# Substitutions in a nanobody designed against a Phytophthora DUF6818 protein

The target was a DUF6818 domain-containing protein from Phytophthora.

Target sequence: MVQRGRRAGYHNYSVNEQMLLCTVAAEVKPLGRNMWEEVALEYNSRRGRSWLERDYDSLRRKFRNLYGKTKPTGNNDGFPPKLRPIALAHEVQYAIEMKGGAHVA

Starting nanobody, numbered sequentially along its chain: QVQLVESGGGLVQAGGSLRLSCVVSGSVFSIYIVGWYRQAPGKQRELVAAILALGSTFYVDSVKGRFTISKDNAKKTVYLQMNSLKPEDTADYFCNLLTFSRGFDEVWGQGTQVTVSS

The predicted pose of the binder on its target:
């Protein structure tokens, strides 16, 4: 059944969950499904006690969602907590592309 | 148990420089995010600069070009180089560490006072 809109709190990633996701992705720099499964193992081993366990596909989709948002810049007032996962996702994605030998020139 | 110790504050003339240090001690997992915050009397604590997991840096507009955040992973130390200091930079400066050893963990230092005289 297709879910219309998200229920508050059930499937949403909190800012802290988003931060852990991006931190683990920074460590693993996943290329392909097998490495996203490594991200899932590490994420779930380090998640907060009350946090939902997340499978690799959920984590990969959430990471792509964060990376798809506009990169925060230094022109904004402050660096609010909700923007930090987005900034981190952009930094991590660049590192993933460098690891995979993606053409940068 | 993770602890942060700031140092390097003091009294300095306008136009001068100071270098703040934040030493991270205790067991940290691997990659972490560090921010420098400041709080002037009667004001809310505000972010000054941050260094992200892979080395990207962010600065608030009021300090761009004057302040530089950097880190030395071998010494587990984060620095804030403050140049061209102004009286409005007078504040308590706090280091903040975001770590993810088991879930989200935020650690604050005790702060170091910076006073810039005109």
């Amino acid at each position: 059944m297709v879910q219309r809109g998200r229920r508050a709190g059930y499937h949403n990633y909190s800012v802290n969950e988003q931060m852990l996701l991006c931190t683990v992705a920074a460590e693993v720099k996943p290329l392909g499904r097998n490495m996203w499964e490594e991200v899932a193992l590490e994420y779930n081993s380090r998640r907060g006690r009350s946090w939902l366990e997340r499978d690799y596909d959920s984590l990969r989709r959430k990471f792509r969602n964060l990376y798809g948002k506009t990169k925060p810049t230094g022109n904004n007032d402050g660096f609010p907590p909700k923007l930090r996962p987005i900034a981190l996702a952009h930094e991590v994605q660049y590192a993933i592309e460098m690891k995979g030998g993606a053409h940068v020139a | 148990q993770v602890q942060l110790v700031e140092s390097g504050g003091g009294l300095v003339q306008a136009g001068g420089s100071l270098r703040l240090s934040c030493v991270v001690s205790g067991s940290v997992f691997s990659i972490y995010i560090v921010g420098w915050y400041r709080q002037a009397p009667g004001k809310q604590r505000e972010l000054v600069a941050a260094i992200l997991a892979l080395g990207s840096t962010f600065y608030v507009d009021s300090v761009k070009g004057r302040f530089t955040i950097s880190k030395d992973n071998a010494k587990k130390t984060v620095y804030l180089q403050m140049n061209s200091l102004k009286p409005e930079d007078t504040a308590d400066y706090f280091c903040n560490l975001l770590t993810f050893s088991r879930g989200f963990d935020e650690v604050w230092g005790q702060g170091t006072q910076v006073t810039v005289s005109s």

All structures and outcomes below were predicted by computer, and none was measured experimentally.

## 1. I31→N and F104→L

The first variant combined I31→N in CDR1 with F104→L in CDR3 and was predicted to bind far more weakly than the starting design. Binder F104 had rested against target N16, whereas I31 had no consistent partner. The variant could not be placed reliably on the target, so its contacts were unknown and neither substitution could be singled out.

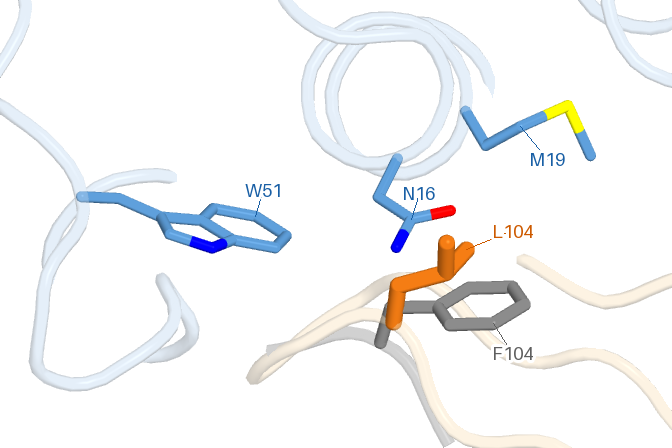
F104→L near target N16, M19 and W51, overlaid on the earlier pose, with the old side chain gray, the new one orange and target residues blue. Dashes in these pictures mark polar contacts in a single prediction; the text follows the consensus of the predictions, so the two can differ.

## 2. S56→P

With S56→P in CDR2, predicted binding was greatly reduced from that of the starting design. The serine had touched target E91 and hydrogen-bonded to it through both backbone and side chain. Proline has neither an amide hydrogen nor a hydroxyl to offer a carboxylate, which probably explained why no dependable binding pose emerged.

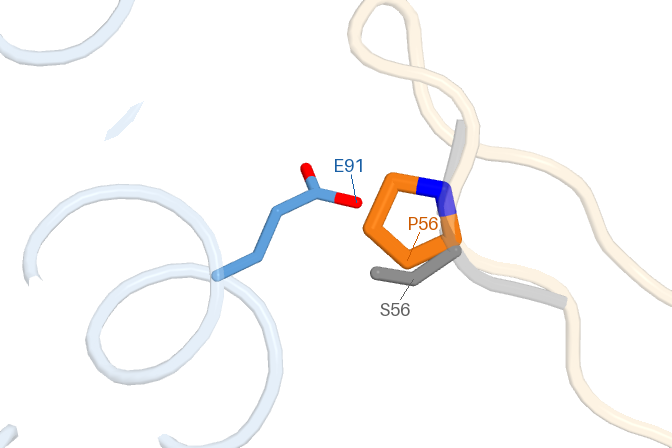
S56→P beside target E91, overlaid on the earlier pose.

## 3. L52→M

The CDR2 substitution L52→M was predicted to weaken binding, and the starting design was retained. Methionine met the same target residues as leucine: F79, A87, L88 and E91. The contacts therefore did not explain the loss, although leucine's branched, less flexible side chain may have fitted this largely nonpolar patch better.

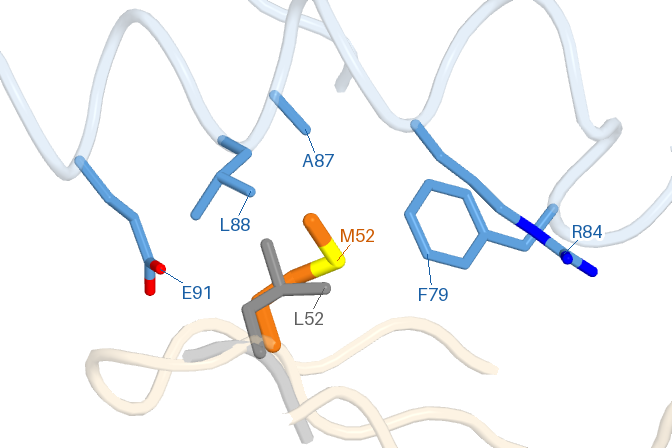
L52→M among target F79, R84, A87, L88 and E91.

## 4. A50→V

With A50→V in CDR2, predicted binding was improved. Both alanine and valine lay against target F79, and the additional methyl groups plausibly covered its aromatic ring more fully. Elsewhere, binder I31 gained contact with target T23. This variant became the best design so far, and V50 was carried forward.

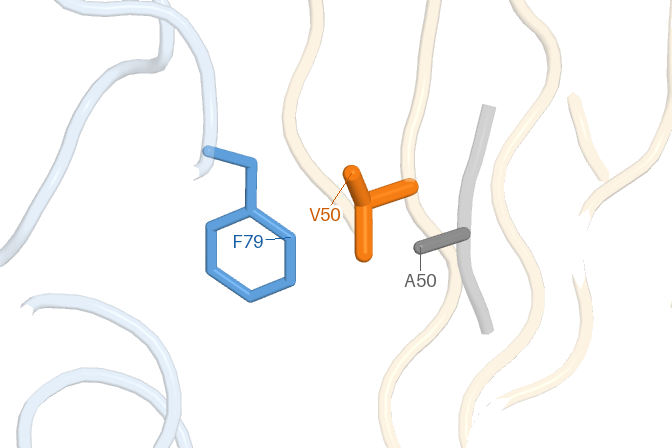
A50→V beside target F79.

## 5. F100→Y and S101→F

A variant carrying F100→Y and S101→F in CDR3 was predicted to bind worse than the V50 design. Binder F100 had contacted target M19; tyrosine also reached target N16 and L20 and made a backbone hydrogen bond to R46. Binder position 101 only grazed R46 before and after, while binder D61 lost its packing against target N75. The broader contacts at position 100 gave no clear explanation for the decline, and the pair was discarded.

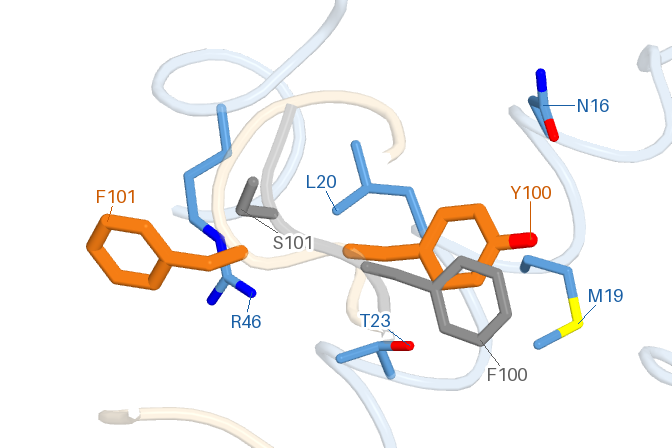
F100→Y and S101→F with target N16, M19, L20, T23 and R46.

## 6. S56→Q

Introducing S56→Q in CDR2 was predicted to weaken binding severely. Glutamine gave up the serine's hydrogen bonds and packing with target E91 and bonded to target K71 instead. Binder L54 and D61 also lost their packing against target A26 and N75, respectively, although binder F104 gained target M19. Together with the proline result, this suggested that position 56 needed a short hydrogen-bond donor directed at E91.

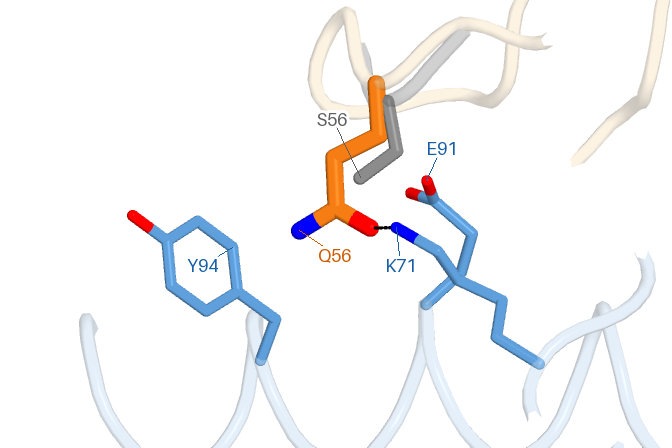
S56→Q with target K71, E91 and Y94, with the earlier binder overlaid on the new pose.

## 7. L54→F and G55→N

The adjacent CDR2 substitutions L54→F and G55→N reduced predicted binding. Phenylalanine kept leucine's contacts with target A26, E91 and V92 and added K29 and A95, and both positions retained their backbone hydrogen bonds to E91. Other binder residues gained contacts with target P72, L20 and R46, but binder I31 no longer lay against target T23, nor S56 against E91. The added bulk may have disturbed the loop's seating, though the two substitutions were not separated.

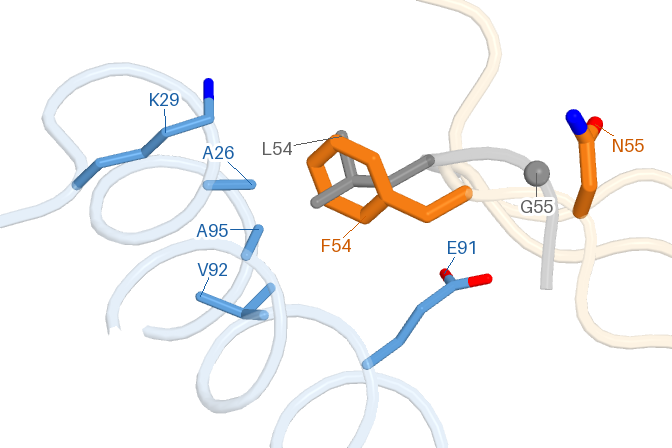
L54→F and G55→N with target A26, K29, E91, V92 and A95.

## 8. I31→Y and F58→L

After I31→Y in CDR1 and F58→L in CDR2, predicted binding was essentially unchanged. Binder position 31 exchanged target T23 for A26 while keeping E27. Position 58 kept target T73 but traded G74 and F79 for P72, and binder F104 gained target M19. Either both substitutions were tolerated or their effects cancelled. The V50 design remained the best design so far.

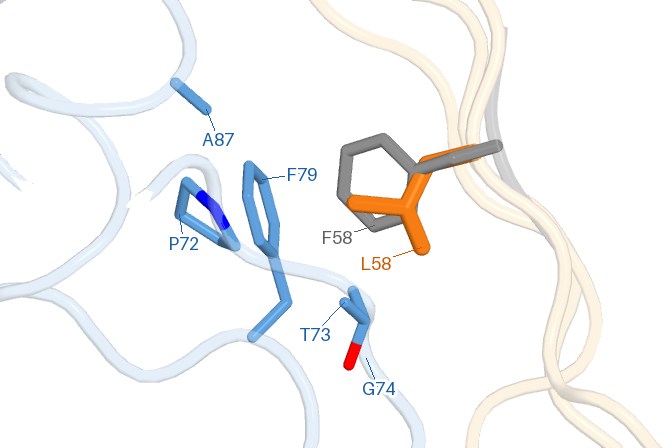
F58→L with target P72, T73, G74, F79 and A87.

## 9. L52→F and F100→V

Pairing L52→F in CDR2 with F100→V in CDR3 gave a variant predicted to bind much worse. Binder L52 had sat against target A87 and E91, and F100 against target M19, but the new complex was too uncertain to interpret. A ring at position 52 may have crowded the target helix, although shortening the side chain at 100 could also have contributed.

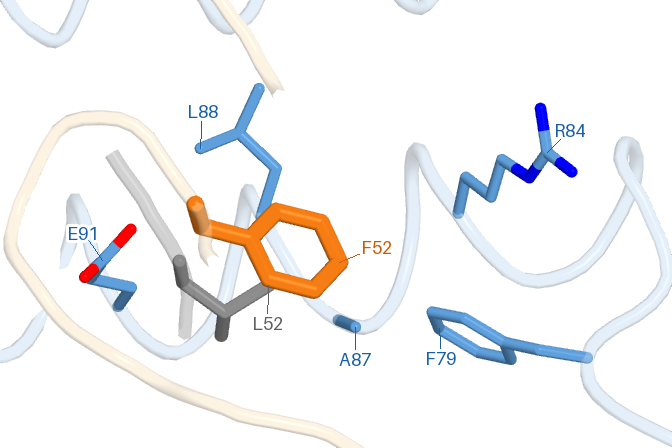
L52→F with target F79, R84, A87, L88 and E91.

## 10. L54→S

On its own, L54→S in CDR2 sharply reduced predicted binding. Leucine had covered target A26, E91 and V92 while its backbone hydrogen-bonded to E91, and the serine variant had no well-defined position on the target. Because serine could in principle make the same backbone bond, loss of the nonpolar side chain was the likelier cause.

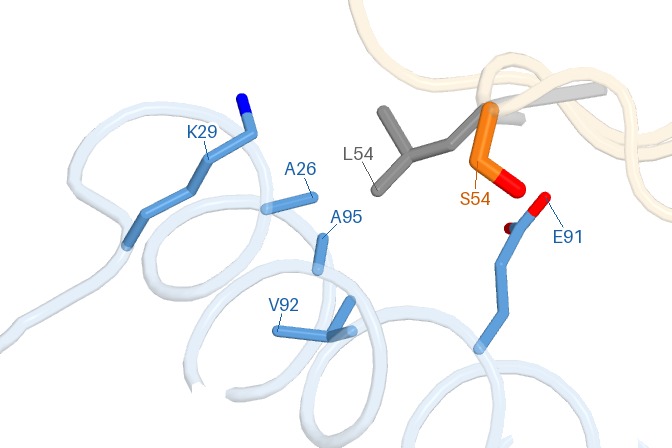
L54→S near target A26, K29, E91, V92 and A95, overlaid on the earlier pose.

## 11. I31→L and L52→I

The variant with I31→L in CDR1 and L52→I in CDR2 was predicted to bind far more weakly. Binder I31 had touched target T23 and E27, and L52 target A87 and E91; no trustworthy arrangement was obtained afterwards. Both substitutions preserved size and hydrophobicity, which pointed to side-chain shape. Position 52 was the stronger suspect given the methionine result, but it was not isolated here.

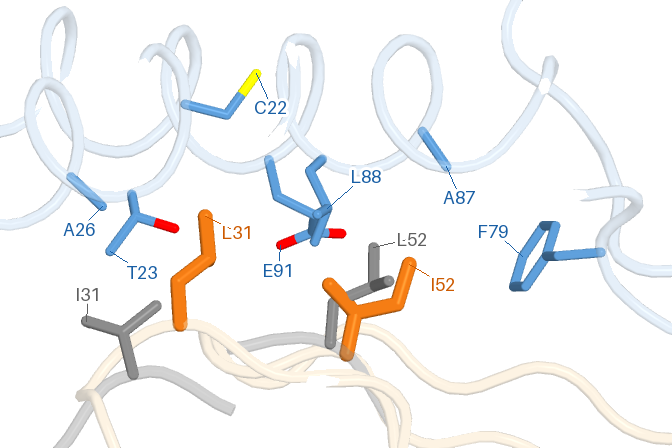
I31→L and L52→I with target C22, T23, A26, F79, A87, L88 and E91.

## 12. L98→I and F100→M

The variant with L98→I and F100→M in CDR3 was predicted to bind more tightly. Isoleucine kept leucine's contact with target R84. Methionine lay against target L20 and T23 instead of M19, while binder F104 gained target M19 and L20. A flexible side chain at 100 may have let the loop settle along this helical surface, but the gain could be assigned only to the pair. Both substitutions joined V50 in the best design so far.

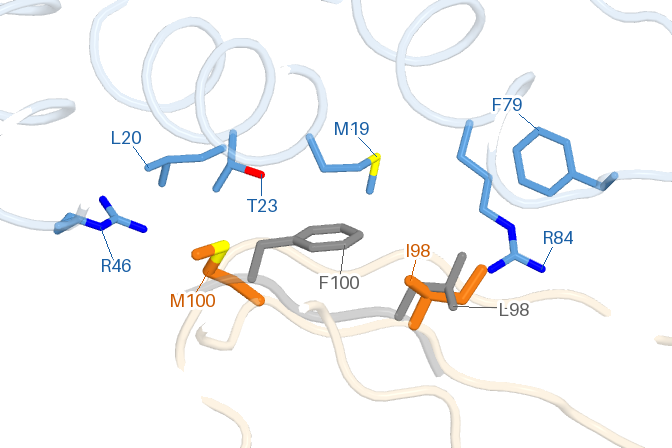
L98→I and F100→M with target M19, L20, T23, R46, F79 and R84.

## 13. L54→H and F104→W

Together, L54→H in CDR2 and F104→W in CDR3 were predicted to weaken binding greatly. Binder L54 had covered target A26, E91 and V92, and F104 target M19 and L20, but the variant's placement was unresolved. Histidine's polarity or tryptophan's bulk could each have suited these largely hydrophobic contacts poorly.

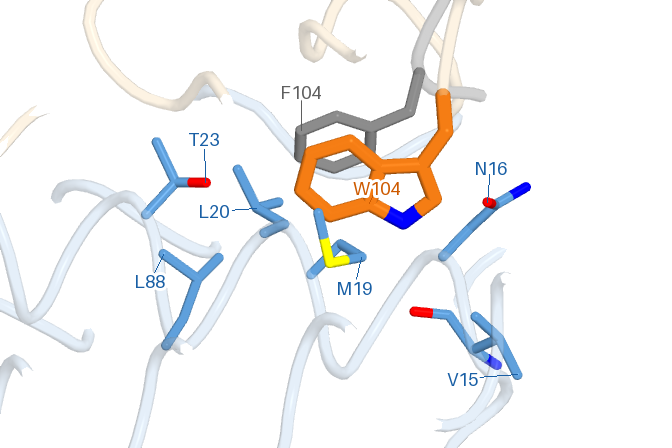
F104→W near target V15, N16, M19, L20, T23 and L88, overlaid on the earlier pose.

## 14. L52→Y and F104→R

With L52→Y in CDR2 and F104→R in CDR3, the nanobody was predicted to bind far worse. It adopted a different pose, in which tyrosine lost leucine's contact with target A87, lay against K71 and E91, and hydrogen-bonded to the backbone of target P72. Arginine found no stable partner where F104 had covered target M19 and L20. Extra bulk at 52, a charge at 104, or both may have disfavored the original orientation.

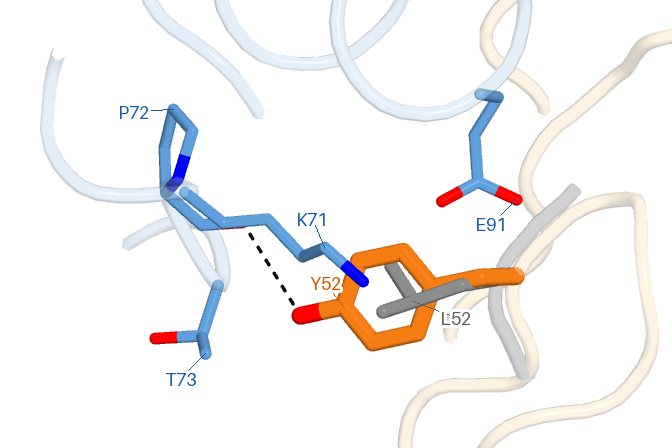
L52→Y with target K71, P72, T73 and E91, with the earlier binder overlaid on the new pose.

## 15. A53→P and G103→S

Combining A53→P in CDR2 with G103→S in CDR3 improved predicted binding. Proline replaced alanine's backbone hydrogen bond to target E91 with packing against target L88, while binder position 103 only brushed target N16 in either form. Binder I31 lost contact with target E27, and L54 with target A26. A nonpolar contact and a stiffer CDR2 may have outweighed these losses, although a contribution from serine could not be excluded. Both substitutions were carried forward in the best design so far.

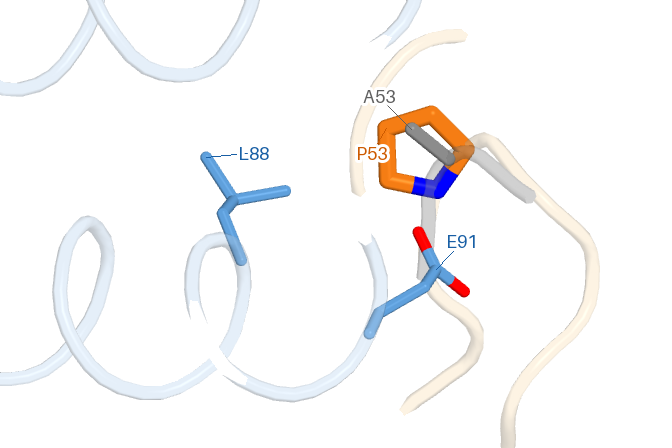
A53→P beside target L88 and E91.

## 16. L52→R

The single CDR2 substitution L52→R caused a large reduction in predicted binding. Leucine had rested on target A87 and E91, whereas the arginine variant yielded no credible complex. Although arginine can pair with glutamate, this site appeared to require leucine's compact, nonpolar shape more than a complementary charge.

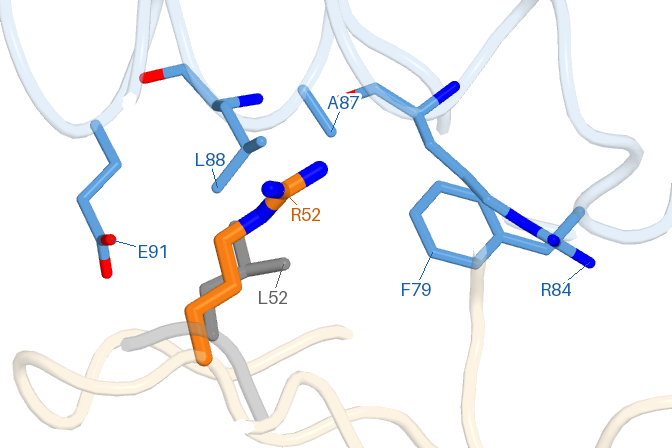
L52→R near target F79, R84, A87, L88 and E91, overlaid on the earlier pose.

## 17. I33→V and L52→R

When I33→V in CDR1 accompanied L52→R, the variant was predicted to bind much more weakly than the best design so far. Binder I33 had contacted target L88, close to where L52 met target A87 and E91, and the new pose was again uncertain. Arginine alone had sufficed for a large loss, so little could be inferred about valine.

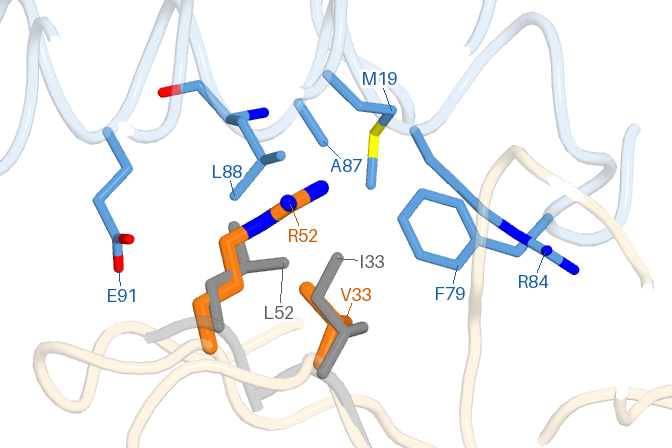
I33→V and L52→R near target M19, F79, R84, A87, L88 and E91, overlaid on the earlier pose.

## 18. L54→W and S56→T

In CDR2, L54→W with S56→T was predicted to weaken binding sharply. Tryptophan kept its interactions with target E91 and reached A26, K29 and A95, but lost V92. Threonine preserved serine's hydrogen bonds and packing with E91, while binder D61 lost its backbone hydrogen bond to target N75. These changes did not readily explain so large an effect, though either larger side chain might have strained the loop.

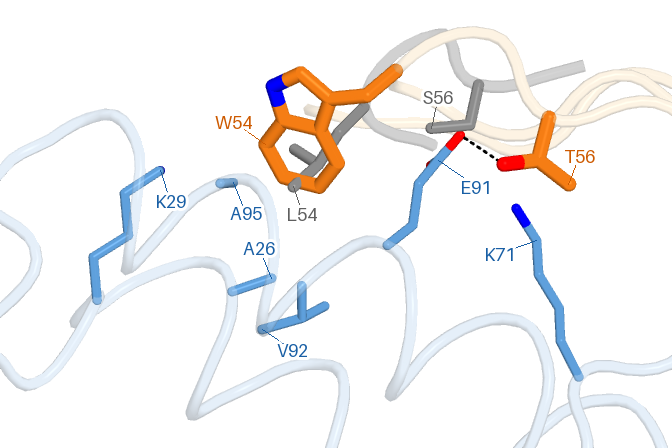
L54→W and S56→T with target A26, K29, K71, E91, V92 and A95.

## 19. V50→R and L54→F

Following V50→R and L54→F in CDR2, predicted binding was greatly reduced. Arginine lost valine's contact with target F79, hydrogen-bonded to the backbone of G78 and came close to the like charge of target R84. Phenylalanine again added target A26, K29 and A95. The pose shifted: binder L47 left target G74 and F79, binder F58 traded target T73 for N75 and N76, and binder L52 gained F79. Repulsion and crowding at position 50 were plausible causes, but F54 had also appeared in an earlier unfavorable pair.

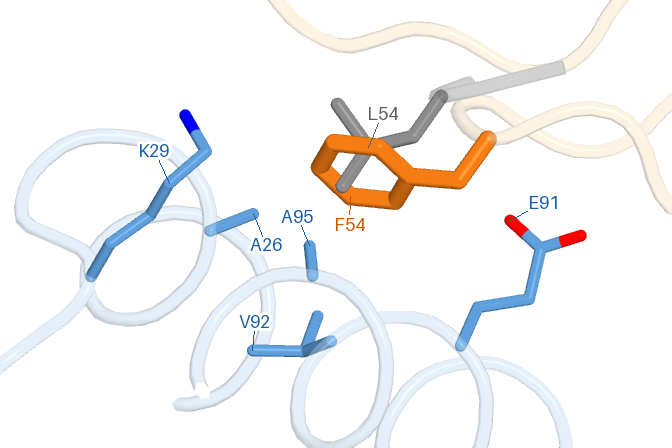
L54→F with target A26, K29, E91, V92 and A95.

## The final design and what the predictions favored

The best design overall was variant 15, which carried A50→V, A53→P, L98→I, F100→M and G103→S. It was predicted to bind far more tightly than the starting nanobody, and its interface was modelled with confidence.

Final sequence: QVQLVESGGGLVQAGGSLRLSCVVSGSVFSIYIVGWYRQAPGKQRELVAVILPLGSTFYVDSVKGRFTISKDNAKKTVYLQMNSLKPEDTADYFCNLITMSRSFDEVWGQGTQVTVSS

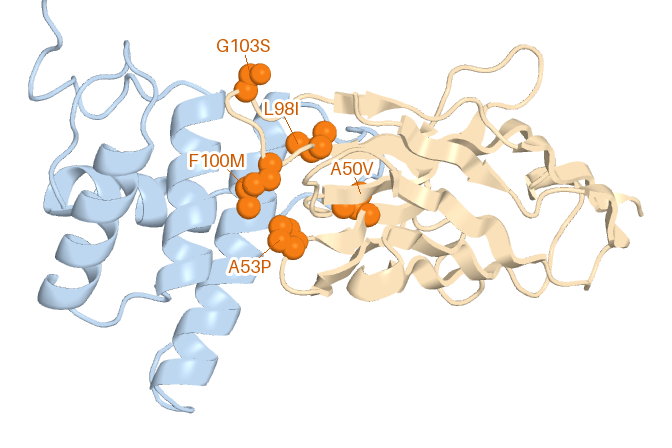
The final complex, with the target pale blue, the binder pale orange and the side chains that differ from the start as orange spheres.

The predictions favored a binder whose CDR2 fitted closely around target E91, offering backbone hydrogen bonds from positions 54 to 56 and a small hydroxyl side chain at 56. Moderately sized nonpolar residues surrounded this polar core: binder V50 against target F79, L52 against A87, P53 against L88 and L54 against V92. In CDR1, binder Y32 and I33 also covered target L88, and Y32 hydrogen-bonded to target T23. Binder L47, F58 and V60 lay along the target loop from T73 to F79, where binder D61 hydrogen-bonded to N75.

In CDR3, the favored arrangement placed hydrophobic M100 against target T23 and aromatic F104 against target N16, M19 and L20. Binder I98 touched target R84, which formed a salt bridge with binder E106. Of the retained substitutions, only A50→V was tested alone.

The predictions argued against replacing binder L52, putting a small polar residue at 54, or breaking the hydrogen bonds from S56 to target E91. Paired substitutions suggested, less conclusively, avoiding aromatic rings at 54, replacements for F104, and a positive charge at 50 near target R84. Overall, they favored closely matched side-chain shapes over larger residues that merely reached more of the target.